Engineer: An aspartate on a loop of the target meets a tyrosine, a phenylalanine and arginines from our nanobody. The target is a DUF960 domain-containing protein from Brevibacillus, possibly just one domain of it.

Target sequence: MVERKLFSSDRFVTRGVNEAVPFELQQMLWSILEKRQERGDQLDHLQIFELSAEWVDGEPLQKVLNRQEQPFHEEVFFVDHTENLAIGVTVWIIDSGTYSTALLPEEY

Starting nanobody: QVQLVESGGGLVQAEGSLRLSCLVSGDISILYILGWYRQAPGKQREFVARISSGGRTRYADSVRGRFTISKDNSKKTLYLQMGSLQPEDTAVYYCRLRQGNSYWGQGTQVTVSS

This is the structural model for those sequences.
Amino acid sequence: MVERKLFSSDRFVTRGVNEAVPFELQQMLWSILEKRQERGDQLDHLQIFELSAEWVDGEPLQKVLNRQEQPFHEEVFFVDHTENLAIGVTVWIIDSGTYSTALLPEEY
Amino acid sequence: QVQLVESGGGLVQAEGSLRLSCLVSGDISILYILGWYRQAPGKQREFVARISSGGRTRYADSVRGRFTISKDNSKKTLYLQMGSLQPEDTAVYYCRLRQGNSYWGQGTQVTVSS
Repeated sequence: MVERKLFSSDRFVTRGVNEAVPFELQQMLWSILEKRQERGDQLDHLQIFELSAEWVDGEPLQKVLNRQEQPFHEEVFFVDHTENLAIGVTVWIIDSGTYSTALLPEEY
Repeated sequence: QVQLVESGGGLVQAEGSLRLSCLVSGDISILYILGWYRQAPGKQREFVARISSGGRTRYADSVRGRFTISKDNSKKTLYLQMGSLQPEDTAVYYCRLRQGNSYWGQGTQVTVSS
């Protein structure tokens, strides 16, 4: 039996995530999971993204901390689109089998 | 881990041009920032230019219009094309990668004679 790849089904985004996270950045969160899958990572069905900024060369840059518990994994990404910073926001992406949802923790 | 090796430095006349290269080896994140920094004798290390994984660039005001940062993903190489060089551009140039940890190369000397 062929194992199903996580996060490959229909994708949903809550109103809360749409309001808190710019669309381009939302797409990059999904892209992180796609690329991790392509490089052979074992993905947890719950992916946590902590969105913040780091000052680099006198400018704030979008920082994305992606983490999961099983297996433990934690990885930092930098996105250079200063017009669209999301700071102090946590996004969960949960794979439910036939669909995946990006949501704020308080929406769970 | 990641290693960065700069090359292409040397002695060049004022108003001349030089291209620096930085070979990146090891595990590179899908989203990262590569940059060039420089340190002249008696001065603090300063930012020169950066390029994101998606190709967006930024330059220090002192080099804007004269230097061009670029990358070749297939060769895992970062470039700095330096034009209209002046003696004040004399420095050790460093390559830097940010992808969680910050990695630095060992530097390459650029000397611009008048």

What surrounds that aspartate?

Analyst: It is D57, numbering each chain sequentially rather than by an antibody scheme. With E59 and D80, it forms an acidic patch facing the binder's CDR2. Nearby, target F77 and helix residues I32 and K35 meet CDR1, while E54 and F78 meet CDR3. All structures here are computed, so every effect on binding is a prediction.

Engineer: The reference is the best design so far, initially the starting nanobody. What does the binder substitution S29R do?

Analyst: It is predicted to diminish binding. S29, in CDR1, only grazes target E75 and F77. Arginine could in principle pair with that glutamate, but the candidate has no reliable pose to show what happens.

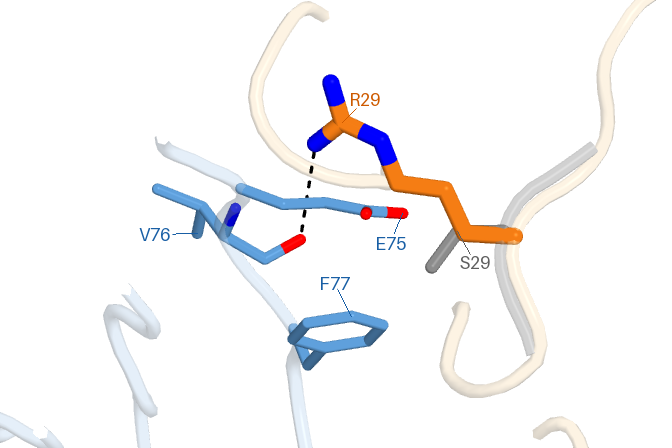
S29R near target E75, V76 and F77, with the old side chain gray, the new one orange and target residues blue. Each close-up shows one of several predicted models, with close polar atoms joined by dashes; the discussion ignores those that don't recur across predictions.

Engineer: What about R50Q, in CDR2?

Analyst: This is predicted to diminish binding sharply. R50 forms salt bridges with target D57, E59 and D80 and a hydrogen bond to the backbone of V56. The glutamine candidate cannot be placed with confidence, but a shorter, neutral side chain would presumably leave those acids without their shared partner.

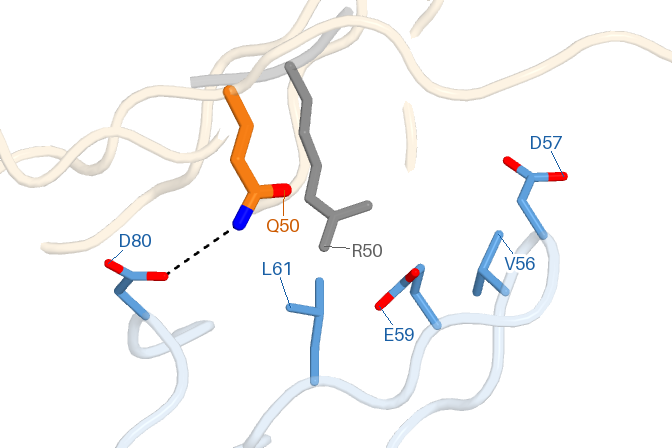
R50Q with target V56, D57, E59, L61 and D80.

Engineer: And S29D?

Analyst: Aspartate is predicted to diminish binding. The serine's light contact with target E75 and F77 gives way to an uncertain pose. Since both charges fare poorly here, repulsion from E75 cannot be a general explanation.

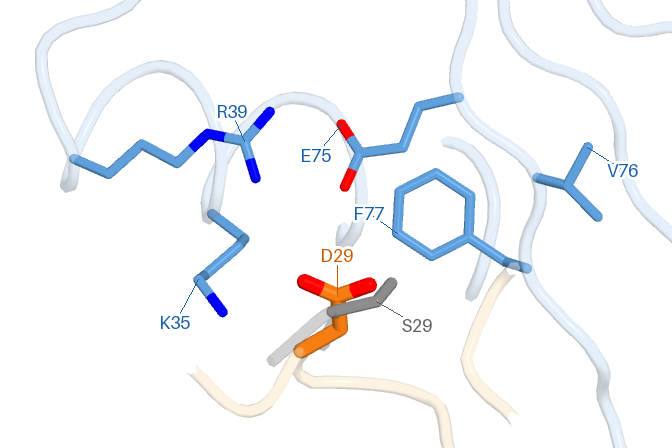
S29D with target K35, R39, E75, V76 and F77.

Engineer: How do S29K and S52G fare together?

Analyst: The pair is predicted to diminish binding. Lysine lengthens the side chain beside target E75, while glycine removes the CDR2 side chain resting against D80. With no dependable pose and neither substitution tested alone, their effects cannot be separated.

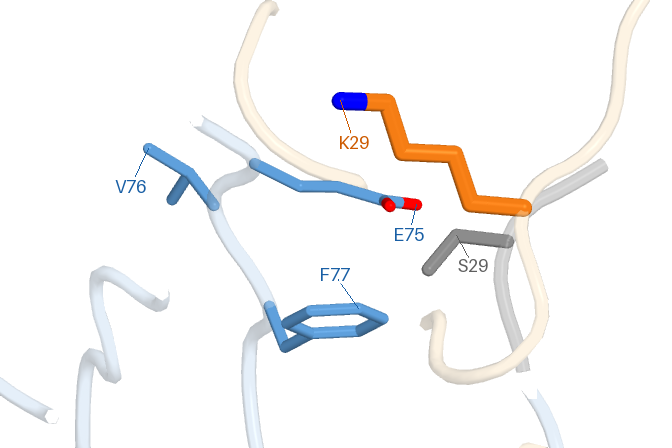
S29K with target E75, V76 and F77.

Engineer: What does S52R do?

Analyst: On this reference, it is predicted to diminish binding. Serine lies against target D80, which looks like a natural partner for arginine. However, the candidate's placement is unresolved, and the contacts offer no explanation.

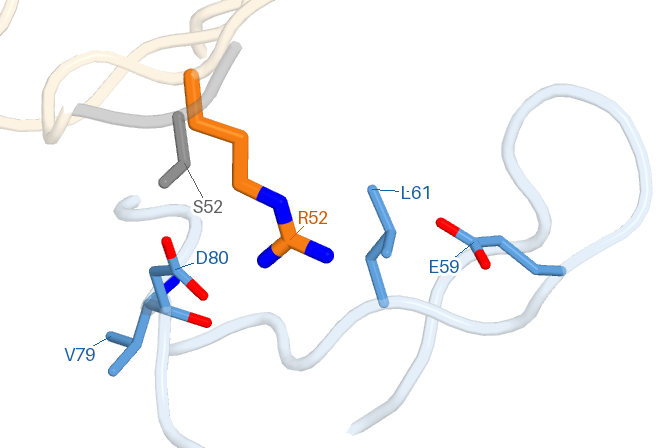
S52R with target E59, L61, V79 and D80.

Engineer: And R56L, also in CDR2?

Analyst: Predicted binding is about unchanged. Arginine rests against target D80 and H81, whereas leucine just brushes D80. Elsewhere, binder I30 picks up contacts with target R36 and R39. Either these changes offset each other or neither matters much.

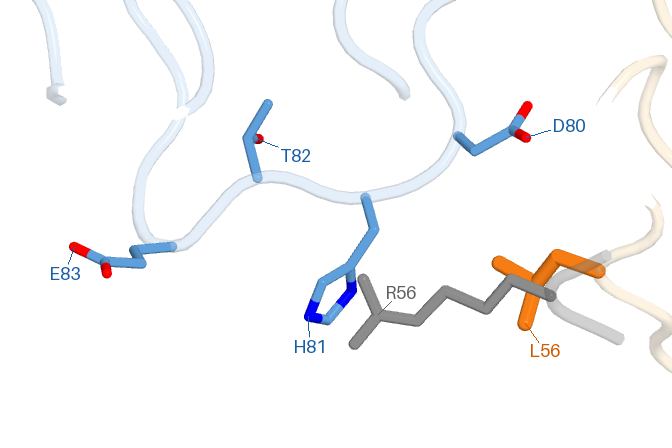
R56L with target D80, H81, T82 and E83.

Engineer: What happens with S29I?

Analyst: Isoleucine is predicted to diminish binding, again without a trustworthy pose. Serine hardly reaches target E75 and F77, yet basic, acidic and hydrophobic replacements all do worse. Its small size may suit the available space or the shape of CDR1.

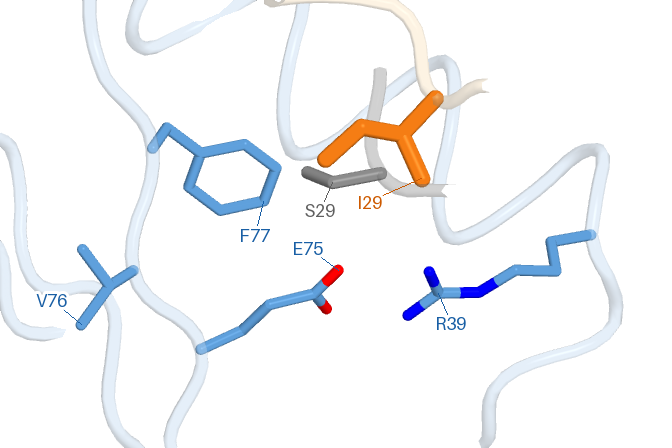
S29I with target R39, E75, V76 and F77.

Engineer: How about I30F, next door?

Analyst: That substitution is predicted to boost binding. Isoleucine lies against target K35 and F77. Phenylalanine keeps those contacts and reaches I32 and R36 too, so the broader ring probably fills the space between helix and strand better. This candidate becomes the reference.

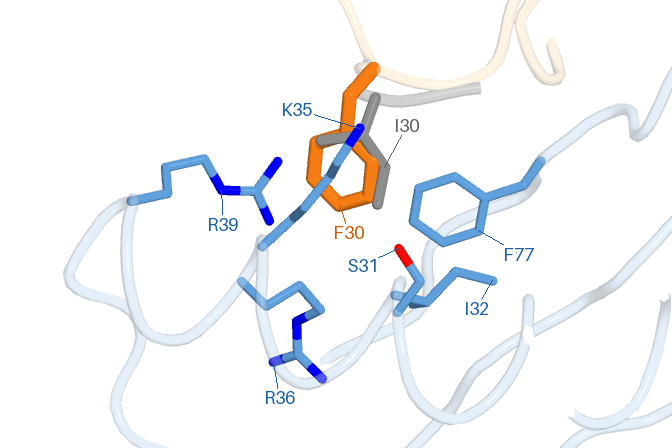
I30F with target S31, I32, K35, R36, R39 and F77.

Engineer: With F30 in place, what does R56L do?

Analyst: It leaves predicted binding much the same. Here the arginine hydrogen-bonds to the backbone of target D80, and leucine trades that for packing against D80 and H81. The hydrogen bond appears dispensable, but the reference keeps R56.

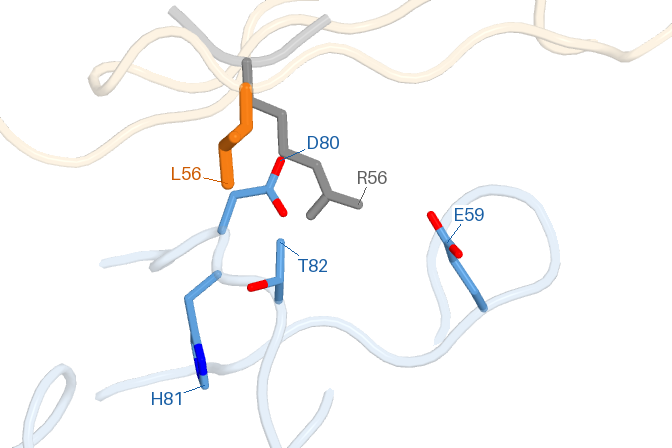
R56L with target E59, D80, H81 and T82.

Engineer: What about F30Y with G54D?

Analyst: Together they are predicted to diminish binding. Tyrosine touches target S31 and K35 but lacks phenylalanine's contacts with I32, R36 and F77, and binder L31 loses target M28. Binder position 54, in CDR2, has no consistent contact as glycine or aspartate. Adding an acid to a loop facing acids could be costly, as could losing glycine's flexibility, but neither substitution can be singled out.

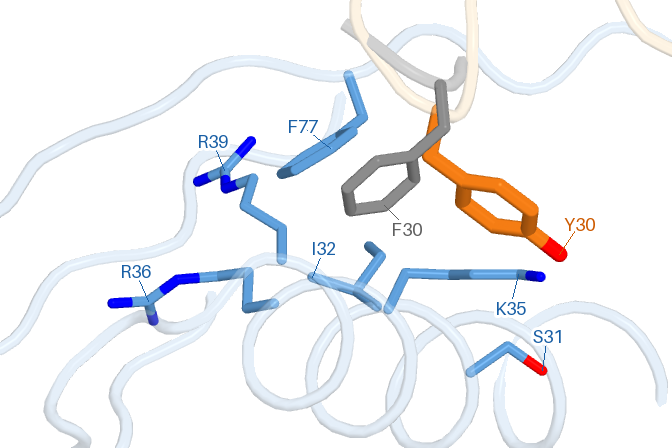
F30Y with target S31, I32, K35, R36, R39 and F77.

Engineer: And R98M, in CDR3?

Analyst: Methionine is predicted to boost binding. It retains the arginine's packing against target V56 and F78 while giving up the salt bridge to E54, and binder I33 loses its packing with target L61. Those losses do not explain the gain. Possibly an uncharged side chain suits this hydrophobic spot because it costs less to strip of water. M98 joins F30 in the reference.

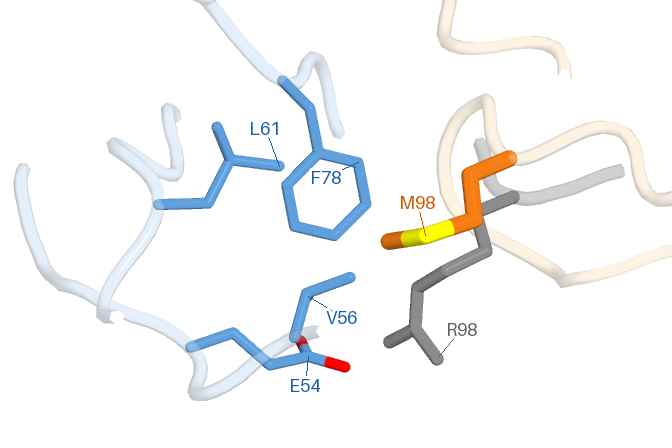
R98M with target E54, V56, L61 and F78.

Engineer: What does I33R do in CDR1?

Analyst: It is predicted to diminish binding greatly. Isoleucine only skims target L61, F78 and D80. Arginine lies against L61 and forms a salt bridge with D80, while binder S52 and R58 gain hydrogen bonds to D80 and the D57 backbone, respectively. The contacts alone would suggest a gain, so perhaps confining a large, charged group near L61 and F78 costs more than they repay.

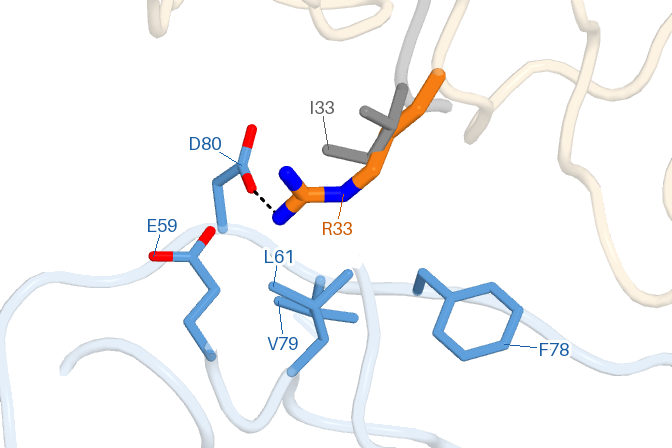
I33R with target E59, L61, F78, V79 and D80.

Engineer: How does R56I compare?

Analyst: No appreciable change in binding is predicted. Isoleucine gives up the hydrogen bond to the target's D80 backbone and rests against D80 and H81, much as leucine does.

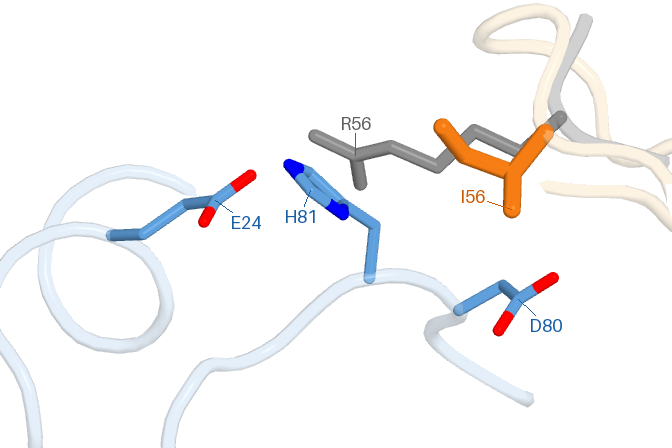
R56I with target E24, D80 and H81.

Engineer: And R56H?

Analyst: Predicted binding again holds steady. Histidine keeps only the contact with target H81. Such different side chains faring alike suggests that this position contributes little specificity, and R56 stays.

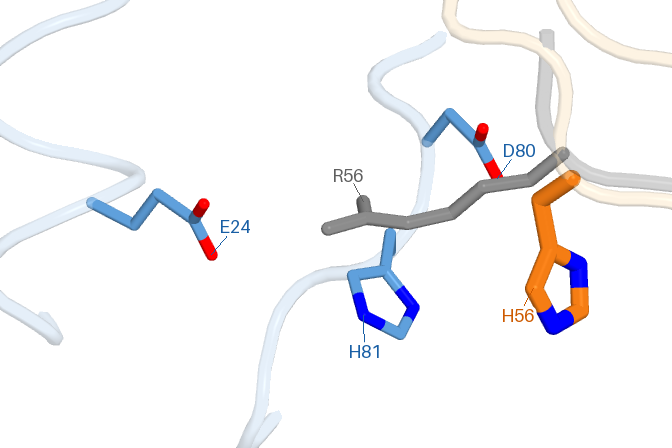
R56H with target E24, D80 and H81.

Engineer: What about F30Y together with S52R?

Analyst: This combination is predicted to boost binding. Tyrosine keeps the ring's contacts with target I32, K35 and F77 and adds M28 and S31. Where serine simply touches D80, arginine forms a salt bridge with it, lies against L61 and hydrogen-bonds to the backbone of F78 and V79. Binder L31 gains a backbone-to-backbone hydrogen bond with F78 and contact with V79, and I33 settles against F78.

Both substitutions enter the reference, though neither earns the credit alone. Each appears earlier in a poorer candidate, so their value may depend on each other or on other differences, such as M98.

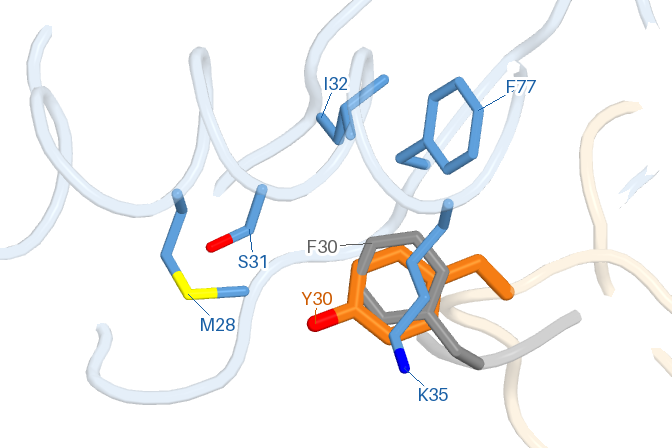
F30Y with target M28, S31, I32, K35 and F77.

Engineer: What does S29R do on this reference?

Analyst: It is predicted to diminish binding severely. S29 now hydrogen-bonds to target E75, which arginine scarcely reaches. Binder Y30 also loses M28, L31 loses V79, and R58 loses its hydrogen bond to the D57 backbone. A larger side chain seems to unsettle how the nanobody sits, which could also account for the earlier results here.

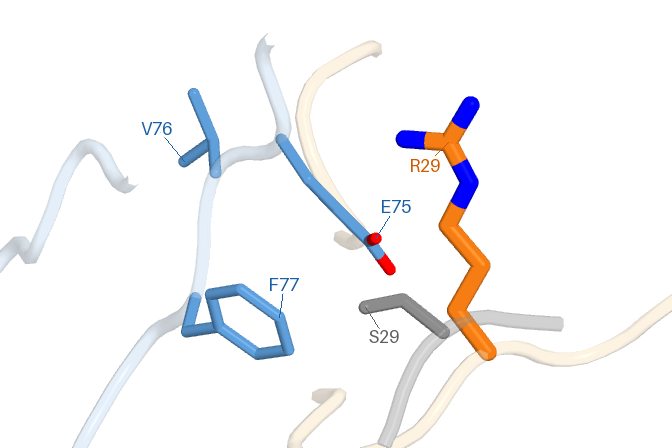
S29R with target E75, V76 and F77.

Engineer: Which design comes out best overall?

Analyst: The one carrying I30Y, S52R and R98M relative to the start. It is predicted to boost binding substantially over the starting nanobody, and its interface is modelled with confidence.

Final sequence: QVQLVESGGGLVQAEGSLRLSCLVSGDISYLYILGWYRQAPGKQREFVARIRSGGRTRYADSVRGRFTISKDNSKKTLYLQMGSLQPEDTAVYYCRLMQGNSYWGQGTQVTVSS

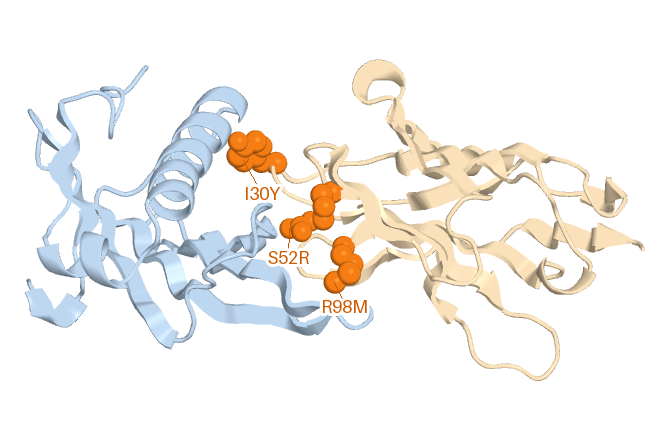
The whole final complex, with the target pale blue, the binder pale orange and side chains that differ from the start as orange spheres.

Engineer: So what does this target want from a binder?

Analyst: The predictions favor arginines facing its acidic patch, with uncharged packing alongside. Binder R50 pairs with target D57 and E59, supported by R58, while framework Y37 and F47 sit against D57, although those supporting residues are never varied. R52 reaches D80 and the neighboring backbone, but is favored only in the design that also has Y30 and M98.

In CDR1, the predictions favor a small serine at 29 beside target E75 and an aromatic ring at 30 between the helix and F77. L31, also never varied, adds hydrophobic packing and a backbone hydrogen bond to F78. Around that phenylalanine, isoleucine at 33 and methionine at 98 are preferred to arginine, while position 56 tolerates every replacement tried.

They argue against enlarging S29, neutralizing R50 or putting arginine at 33, and they give no support to an acid at binder position 54. Even on this acidic surface, an extra salt bridge does not guarantee better predicted binding.